# Redesigning a nanobody against an Arthrobacter CdiI domain protein

The target was a CdiI immunity protein domain-containing protein from Arthrobacter.

Target sequence: MQFETAYTAMTTSFLTLREVHLHYLNSGGSFDELEVDAYLHGLAPLPREERNCLAQALNELLDDLLAAGLPACAARATYSGSFPADGDQGVGRVDATVAGGTVLG

Starting nanobody, numbered sequentially along the chain: QVQLVESGGGLVQAGGSLRLSCAASGSGARILFMGWYRQAPGKQRDFLAVINEGGRTAYADSVKGRFTISRDNAKNTAYLQMNSLKVEDTAVYYCAAVDDRDPGFPYWGQGTQVTVSS

Backbone model:
Amino acid sequence: MQFETAYTAMTTSFLTLREVHLHYLNSGGSFDELEVDAYLHGLAPLPREERNCLAQALNELLDDLLAAGLPACAARATYSGSFPADGDQGVGRVDATVAGGTVLG
Amino acid sequence: QVQLVESGGGLVQAGGSLRLSCAASGSGARILFMGWYRQAPGKQRDFLAVINEGGRTAYADSVKGRFTISRDNAKNTAYLQMNSLKVEDTAVYYCAAVDDRDPGFPYWGQGTQVTVSS
């Protein structure tokens, strides 16, 4: 489940929702803090591009922590899809069946 | 620990209204989120609405303007007011909640049937 890896990356690295959401917005995300928070807790869906934007923002924050010599989650936030060749260059393809806005992992 | 019990489902004519309730119980639980979902036969579960402790809400586009989520924190209870019901709203409706002690793992109710007749 993509949200679980993002949640684990955030919490194990002691990143706050506010820091993560701000960087997600700076990286091109468009959903508000409540919607991102609900997604990270598994209660609300996000579109594939938004989930991948959030994952990328988290992984960049993990890299910043490591560069600063601070503890960071050993595992990365994961992306939807495994192939970078489709129109969403660098983030892989989503192969998800959506059940009314819920992504099945 | 958290147990969820939905109520308020039933048969209603198109254009009508229903109010669903979801009572969360569990010793010492602080409920961070409560949400409503539905599943029609042969379909996957749909997200409908979510509410946090502060009362901020988000909705699926398909129900904005017709459905309203609310909660009573003193009772650990969420409500879903469903107005202008359509036959397409026929489904089993589920409640979910996340508590602060296990925030990565939602608890789910058993569901309540809503049937909208034309």
């Amino acid at each position: 489940m993509q949200f679980e890896t993002a949640y684990t990356a955030m919490t194990t690295s002691f990143l706050t929702l506010r820091e993560v959401h701000l960087h997600y917005l700076n990286s091109g995300g468009s959903f508000d803090e409540l919607e991102v928070d609900a997604y990270l807790h598994g209660l609300a869906p996000l579109p594939r591009e938004e989930r991948n934007c959030l994952a990328q923002a988290l992984n960049e924050l993990l890299d910043d922590l490591l560069a600063a010599g601070l503890p960071a989650c050993a595992a990365r936030a994961t992306y939807s899809g495994s192939f970078p060749a489709d129109g969403d260059q660098g983030v892989g393809r989503v192969d998800a069946t959506v059940a009314g806005g819920t992504v099945l992992g | 620990q958290v147990q969820l019990v939905e109520s308020g489902g039933g048969l209603v004519q198109a254009g009508g209204s229903l109010r669903l309730s979801c009572a969360a119980s569990g010793s010492g639980a602080r409920i961070l989120f409560m949400g409503w979902y539905r599943q029609a036969p042969g379909k996957q579960r749909d997200f409908l609405a979510v509410i946090n402790e502060g009362g901020r809400t988000a909705y699926a586009d398909s129900v904005k303007g017709r459905f309203t989520i609310s909660r009573d924190n003193a009772k650990n209870t969420a409500y879903l007011q469903m107005n202008s019901l359509k036959v397409e709203d026929t489904a089993v409706y589920y409640c979910a909640a996340v508590d602060d002690r296990d925030p990565g793992f939602p608890y789910w109710g058993q569901g309540t049937q809503v049937t909208v007749s034309s």

All structures and binding effects here were computed rather than measured, so experiments could tell a different story.

## 1. L32R + F105V

Combining L32R in the nanobody's CDR1 with F105V in CDR3 was predicted to be deleterious. L32 had only grazed the target's H41, whereas arginine formed a salt bridge with its D37. At 105, the smaller valine gave up a faint contact with target E4.

The nanobody also shifted. Its R56 paired with target D32 and its A58 met target E35, while its V50 traded target L43 for L34 and its P103 came away from target Y7. The new salt bridges may not have made up for the lost packing, and the starting design was kept.

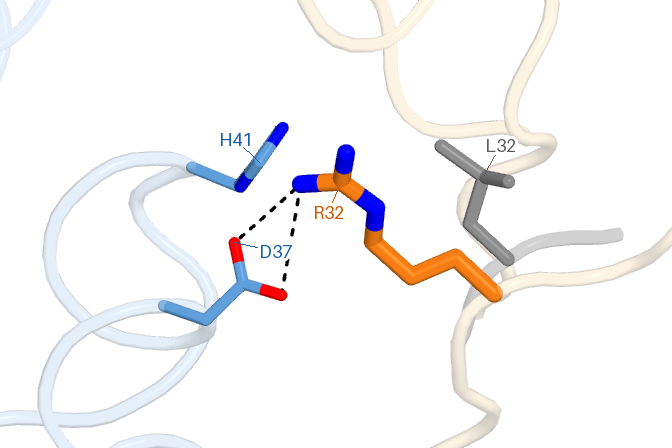
L32R near target D37 and H41, with the old side chain in gray, the new one in orange and the target's residues in blue. In every panel, a dashed line is a polar contact in that particular model; only those that persist from model to model count as bonds in the text.

## 2. G104P

The CDR3 replacement G104P was predicted to be neutral. Glycine had lightly brushed the target's F3 and Y7, and the proline ring settled against both, as well as H41. Proline can sit well against aromatic rings, but the extra contact brought no clear benefit, so the starting design stayed.

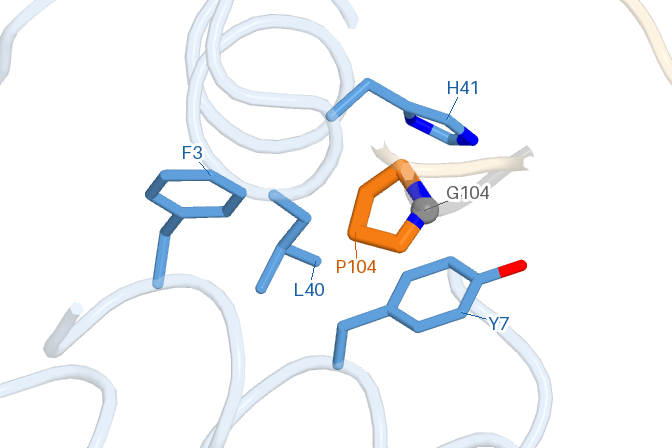
G104P with target F3, Y7, L40 and H41.

## 3. V50P + V98R

With V50P in CDR2 and V98R in CDR3, the nanobody was a far poorer predicted binder. V50 had rested on the target's A38 and L43, and V98 on its H41 and L43. The variant could not be placed reliably, leaving its contacts unknown. Proline can disrupt a strand, and arginine brings a long, charged side chain to a largely nonpolar patch, so either could have been responsible.

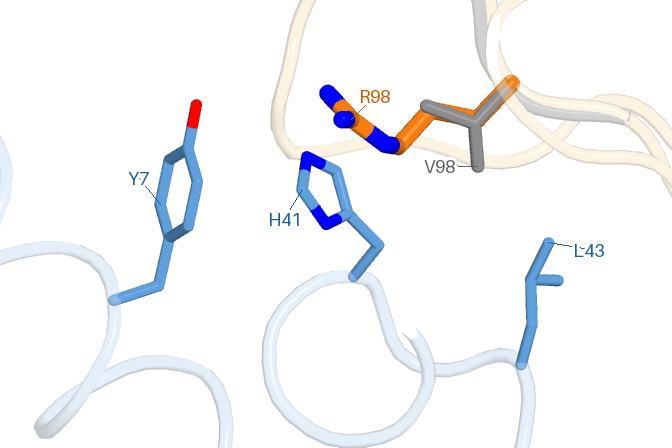
V98R with target Y7, H41 and L43, the variant laid onto the earlier design's pose.

## 4. N52S

On its own, N52S in CDR2 was predicted to be strongly deleterious. The asparagine had lain against the target's L34, and with serine there was no dependable binding pose. Serine is also polar but is shorter and lacks the amide, which suggests that asparagine's particular shape mattered, either for meeting L34 or for supporting its own loop.

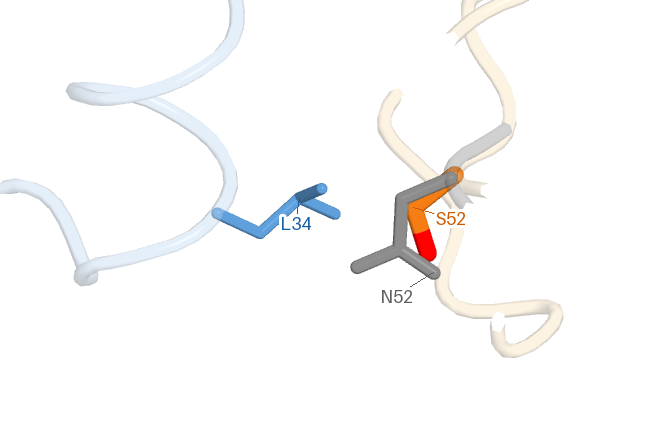
N52S beside target L34.

## 5. F33L

F33L in CDR1 gave a better predicted binder. Phenylalanine had spread across the target's L34, D37, A38, H41 and L43, while leucine kept to D37, H41 and L43. The pose moved, and the nanobody's V50 lost its contact with target L43.

The contact area alone would not have suggested a gain. A smaller, more flexible hydrophobic side chain may have let the nanobody sit more comfortably against the target helix. This variant became the best design so far.

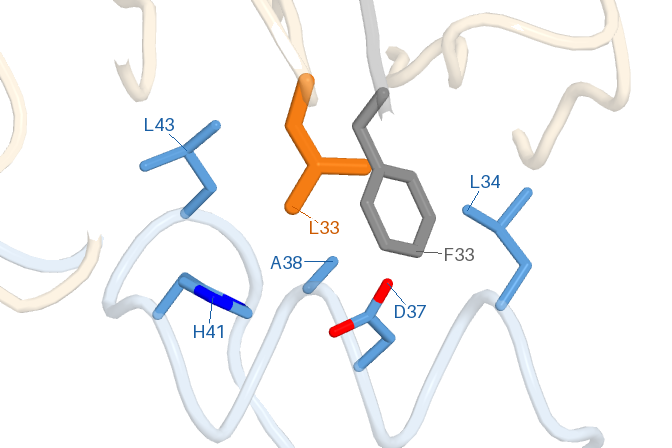
F33L among target L34, D37, A38, H41 and L43.

## 6. L33F + A58P

Restoring phenylalanine with L33F, together with A58P in CDR2, was predicted to be highly deleterious. L33 had been in contact with the target's D37, H41 and L43, and A58 with its E35, but the variant had no trustworthy pose. Undoing the previous gain probably contributed. Proline, which restricts the backbone and removes its hydrogen-bond donor, may have added to the cost.

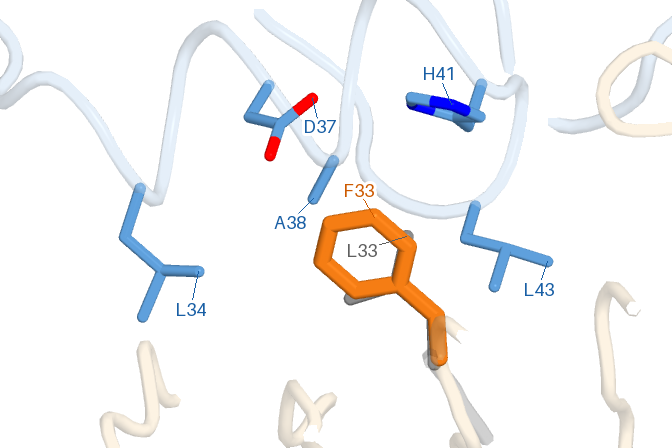
L33F shown with target L34, D37, A38, H41 and L43.

## 7. T57S + D99S

The pair T57S in CDR2 and D99S in CDR3 was predicted to be beneficial. Position 57 only skimmed the target's L34 before and after, and position 99 made no lasting contact in either form, so the contacts did not explain the gain. Removing a methyl branch could have eased CDR2, or removing a negative charge could have helped against an acidic target. Both replacements joined F33L in the best design so far.

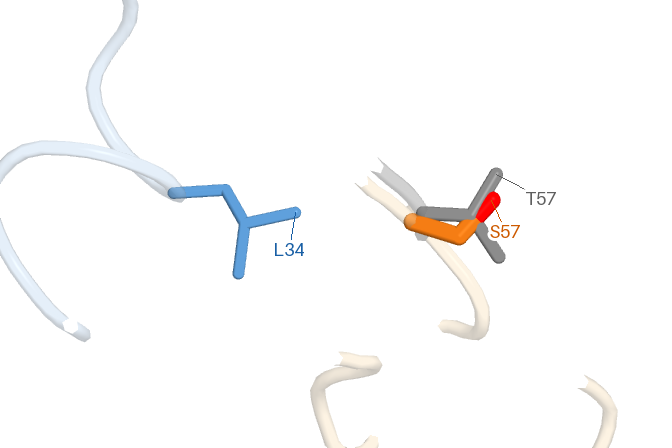
T57S next to target L34.

## 8. L33F + P103A

Pairing L33F with P103A in CDR3 produced a poorer predicted binder. Phenylalanine again reached the target's L34 and A38 in addition to D37, H41 and L43. P103 had been in slight contact with target Y7 and H41, and alanine kept only the touch on Y7. Elsewhere, the nanobody's A58 lost hold of target E35. The result fitted a preference for leucine at 33, although losing proline's rigidity could also have hurt.

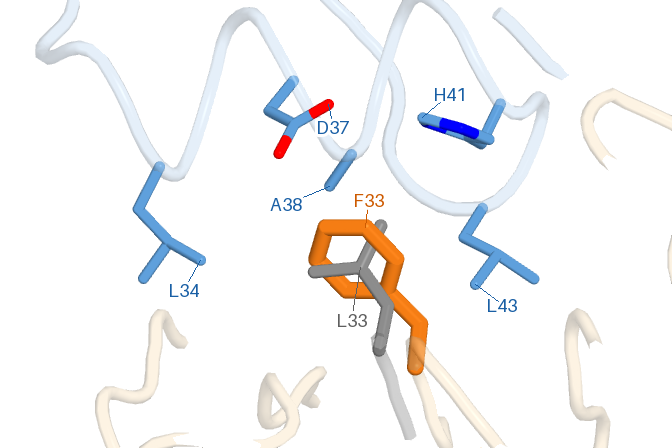
L33F against target L34, D37, A38, H41 and L43.

## 9. L33F + S57T

The double reversion L33F + S57T was a much poorer predicted binder. Phenylalanine added the target's A38 to leucine's partners, and threonine, like serine, hardly met target L34. The nanobody's P103 even gained contact with target Y7, and its P106 with target G42.

Once more, broader contact did not mean a better design. This variant differed from the start only by D99S, so that replacement could not sustain the accumulated gains by itself.

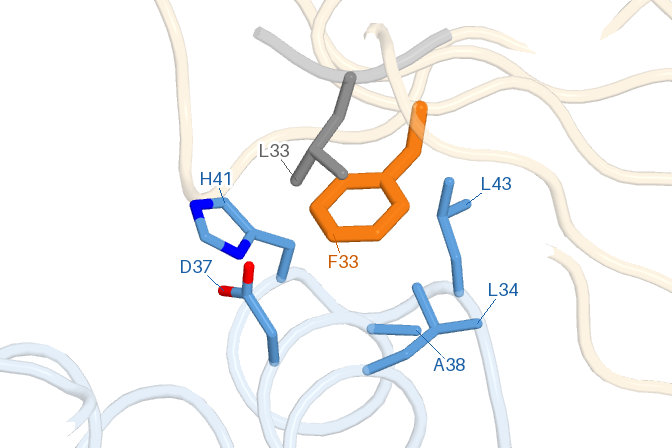
L33F and the surrounding target residues L34, D37, A38, H41 and L43.

## 10. A58M + P106T

A58M in CDR2 plus P106T in CDR3 was predicted to be deleterious. Methionine kept alanine's contact with the target's E35 and stretched to its A44. Threonine retained proline's faint contacts with target H41 and L43 and also brushed target T102. The pose shifted, perhaps to make room for methionine or because CDR3 had lost a stiffening proline. Neither replacement was kept.

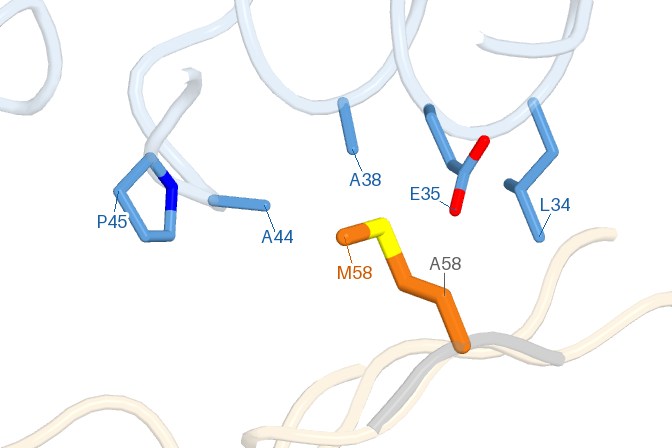
A58M with target L34, E35, A38, A44 and P45, the old binder laid onto the new pose.

## 11. N52K + V98T

Introducing N52K in CDR2 and V98T in CDR3 made a far poorer predicted binder. N52 had sat against the target's L34 and V98 against its H41 and L43, but the variant's placement was too uncertain to read. Lysine would put a charge beside a leucine, and threonine, though shaped like valine, swaps a methyl for a hydroxyl. Either might have weakened a nonpolar contact.

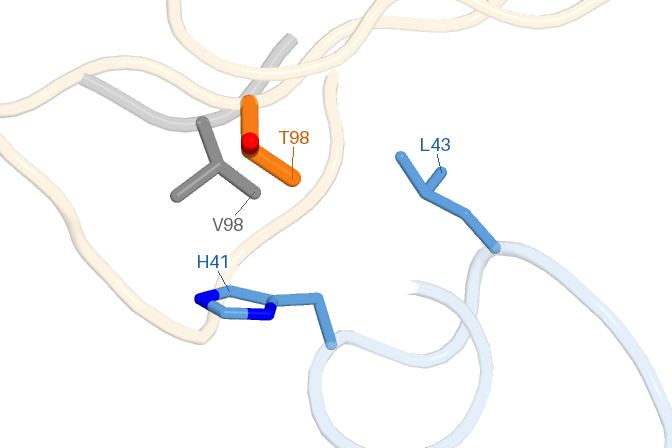
V98T near target H41 and L43.

## 12. L33V + S57M

L33V in CDR1 with S57M in CDR2 was predicted to be strongly deleterious. No convincing pose emerged to compare with L33's contacts on the target's D37, H41 and L43, or S57's light touch on its L34. Valine is shorter than leucine and branches closer to the backbone, so it may have fallen short of that patch. Methionine also added considerable bulk at 57, and the two effects could not be separated.

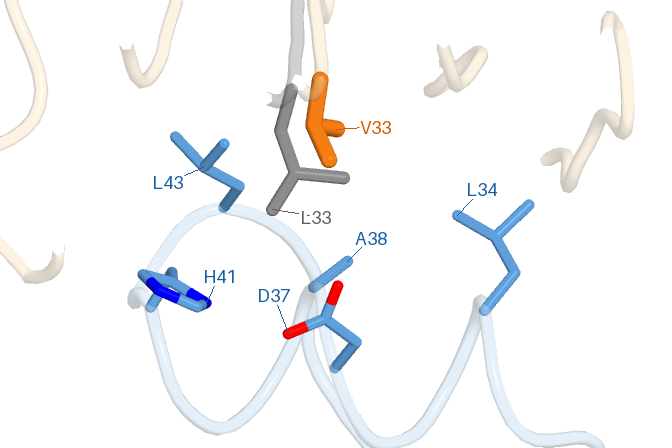
L33V with target L34, D37, A38, H41 and L43.

## 13. A58S + G104E

Together, A58S in CDR2 and G104E in CDR3 were predicted to be beneficial. Serine preserved alanine's contact with the target's E35 and added a hydrogen bond to it, a natural pairing of hydroxyl and carboxylate. Glutamate lay against target Y7, which glycine had only grazed, plausibly using the nonpolar stem of its side chain.

Either change could have supplied the gain. Both were carried forward with F33L, T57S and D99S as the best design so far.

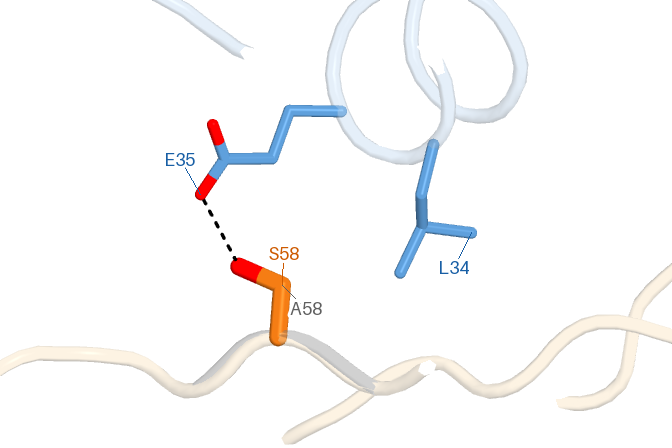
A58S with target L34 and E35, the old binder laid onto the new pose.

## 14. S57D + S58D

The neighboring CDR2 replacements S57D + S58D were predicted to be highly deleterious. D57 stayed at the fringe of the target's L34, much as serine had. D58 still lay against target E35, but the hydrogen bond was gone and two negative charges now sat close together. Repulsion was a likely cause, possibly compounded by the added charge at 57.

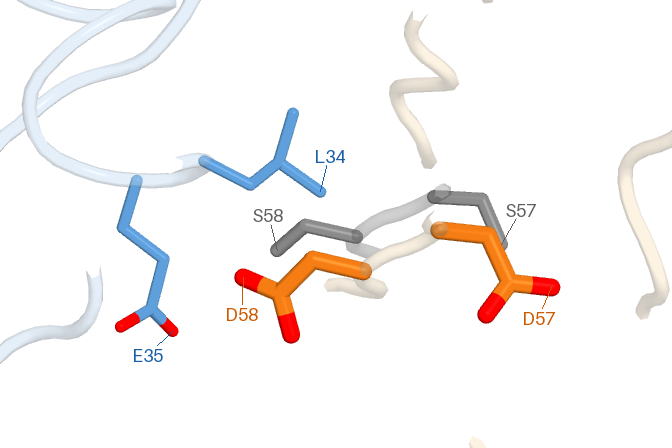
S58D and S57D beside target L34 and E35.

## 15. L33H + V50Q

The variant carrying L33H in CDR1 and V50Q in CDR2 was a much poorer predicted binder. L33 had covered the target's D37, H41 and L43, and V50 its A38, whereas the variant had no reliable pose. Both replacements put polar groups in place of hydrocarbon. Burying such groups without suitable hydrogen-bond partners is costly, which may explain the drop.

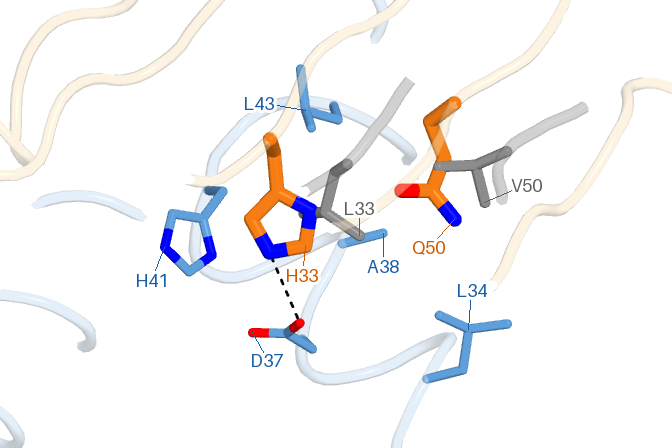
L33H and V50Q with target L34, D37, A38, H41 and L43.

## 16. N52F + P103E

N52F in CDR2 combined with P103E in CDR3 was predicted to be strongly deleterious. Phenylalanine contacted the target's E35 as well as asparagine's partner L34. Glutamate lost proline's light contacts with target Y7 and H41 and found no stable substitute. The nanobody adopted a different pose, suggesting that the bulky ring, the altered CDR3 or both were at odds with the earlier fit.

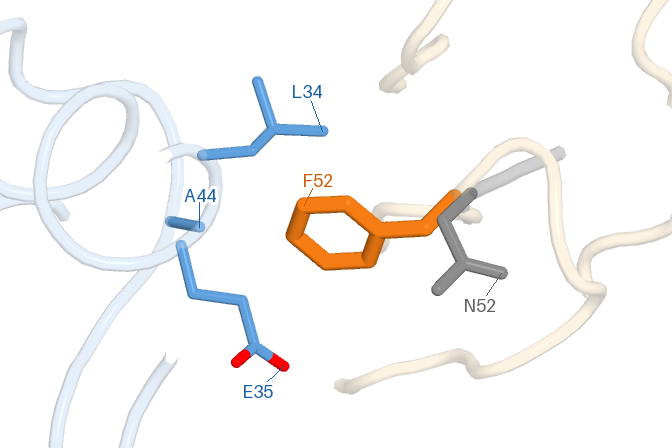
N52F with target L34, E35 and A44, the old binder laid onto the new pose.

## 17. S58G

The single CDR2 replacement S58G gave a poorer predicted binder. Without a side chain, position 58 lost both its hydrogen bond and its packing with the target's E35, managing only a glancing contact with L34 as the pose shifted. This supported a role for serine, though it did not separate the hydroxyl's contribution from simple packing or from glycine's added flexibility.

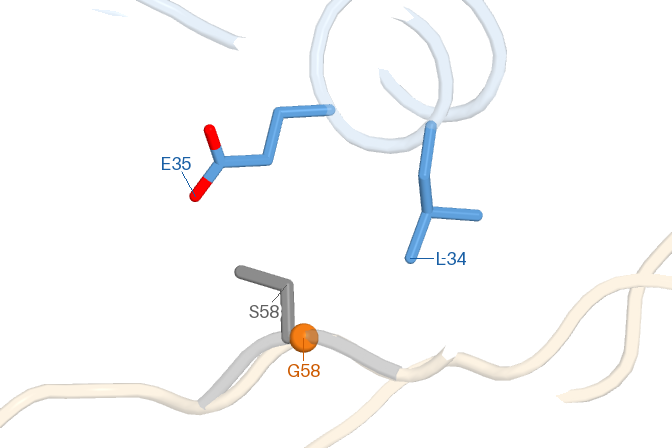
S58G near target L34 and E35.

## The best design and what the predictions favor

The best design overall was variant 13, carrying F33L + T57S + A58S + D99S + G104E. It was a far better predicted binder than the start, with a confidently modelled interface.

Final sequence: QVQLVESGGGLVQAGGSLRLSCAASGSGARILLMGWYRQAPGKQRDFLAVINEGGRSSYADSVKGRFTISRDNAKNTAYLQMNSLKVEDTAVYYCAAVSDRDPEFPYWGQGTQVTVSS

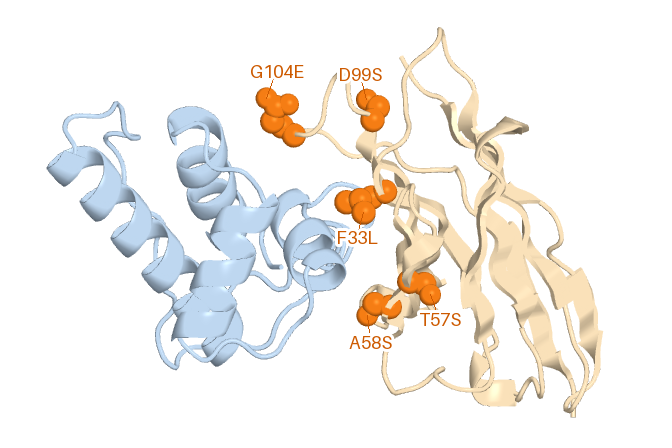
The whole final complex, with the target in pale blue, the nanobody in pale orange and the side chains that differ from the start as orange spheres.

The interface centered on the target's helical residues L34, E35, D37, A38 and H41 and the adjoining loop from L43 to P45. Here the predictions favor modestly sized nonpolar side chains on the nanobody: L33 against D37, H41 and L43, V50 against A38, and V98 against H41 and L43, with P106 also meeting L43. The framework took part too, although it was never varied. The nanobody's Y37 lay against target L43 and hydrogen-bonded to its backbone, while its F47 covered target A44 and P45.

In CDR2, the predictions favor asparagine at 52 beside target L34 and a small, uncharged hydrogen-bond donor, serine, at 58 facing target E35. The nanobody's R56 supplied a complementary charge for target D32. In CDR3, E104 rested on target Y7, though its benefit was never isolated, and the same was true of the serines at 57 and 99.

The predictions argue against negative charge facing target E35, glycine at 58, replacing N52 and returning to phenylalanine at 33. Polar or charged residues at 33, 50 and 98, and prolines at 50 and 58, also look worth avoiding, though they were only tried in pairs. Above all, the predictions favor a close fit of size and chemistry over simply touching more of the target.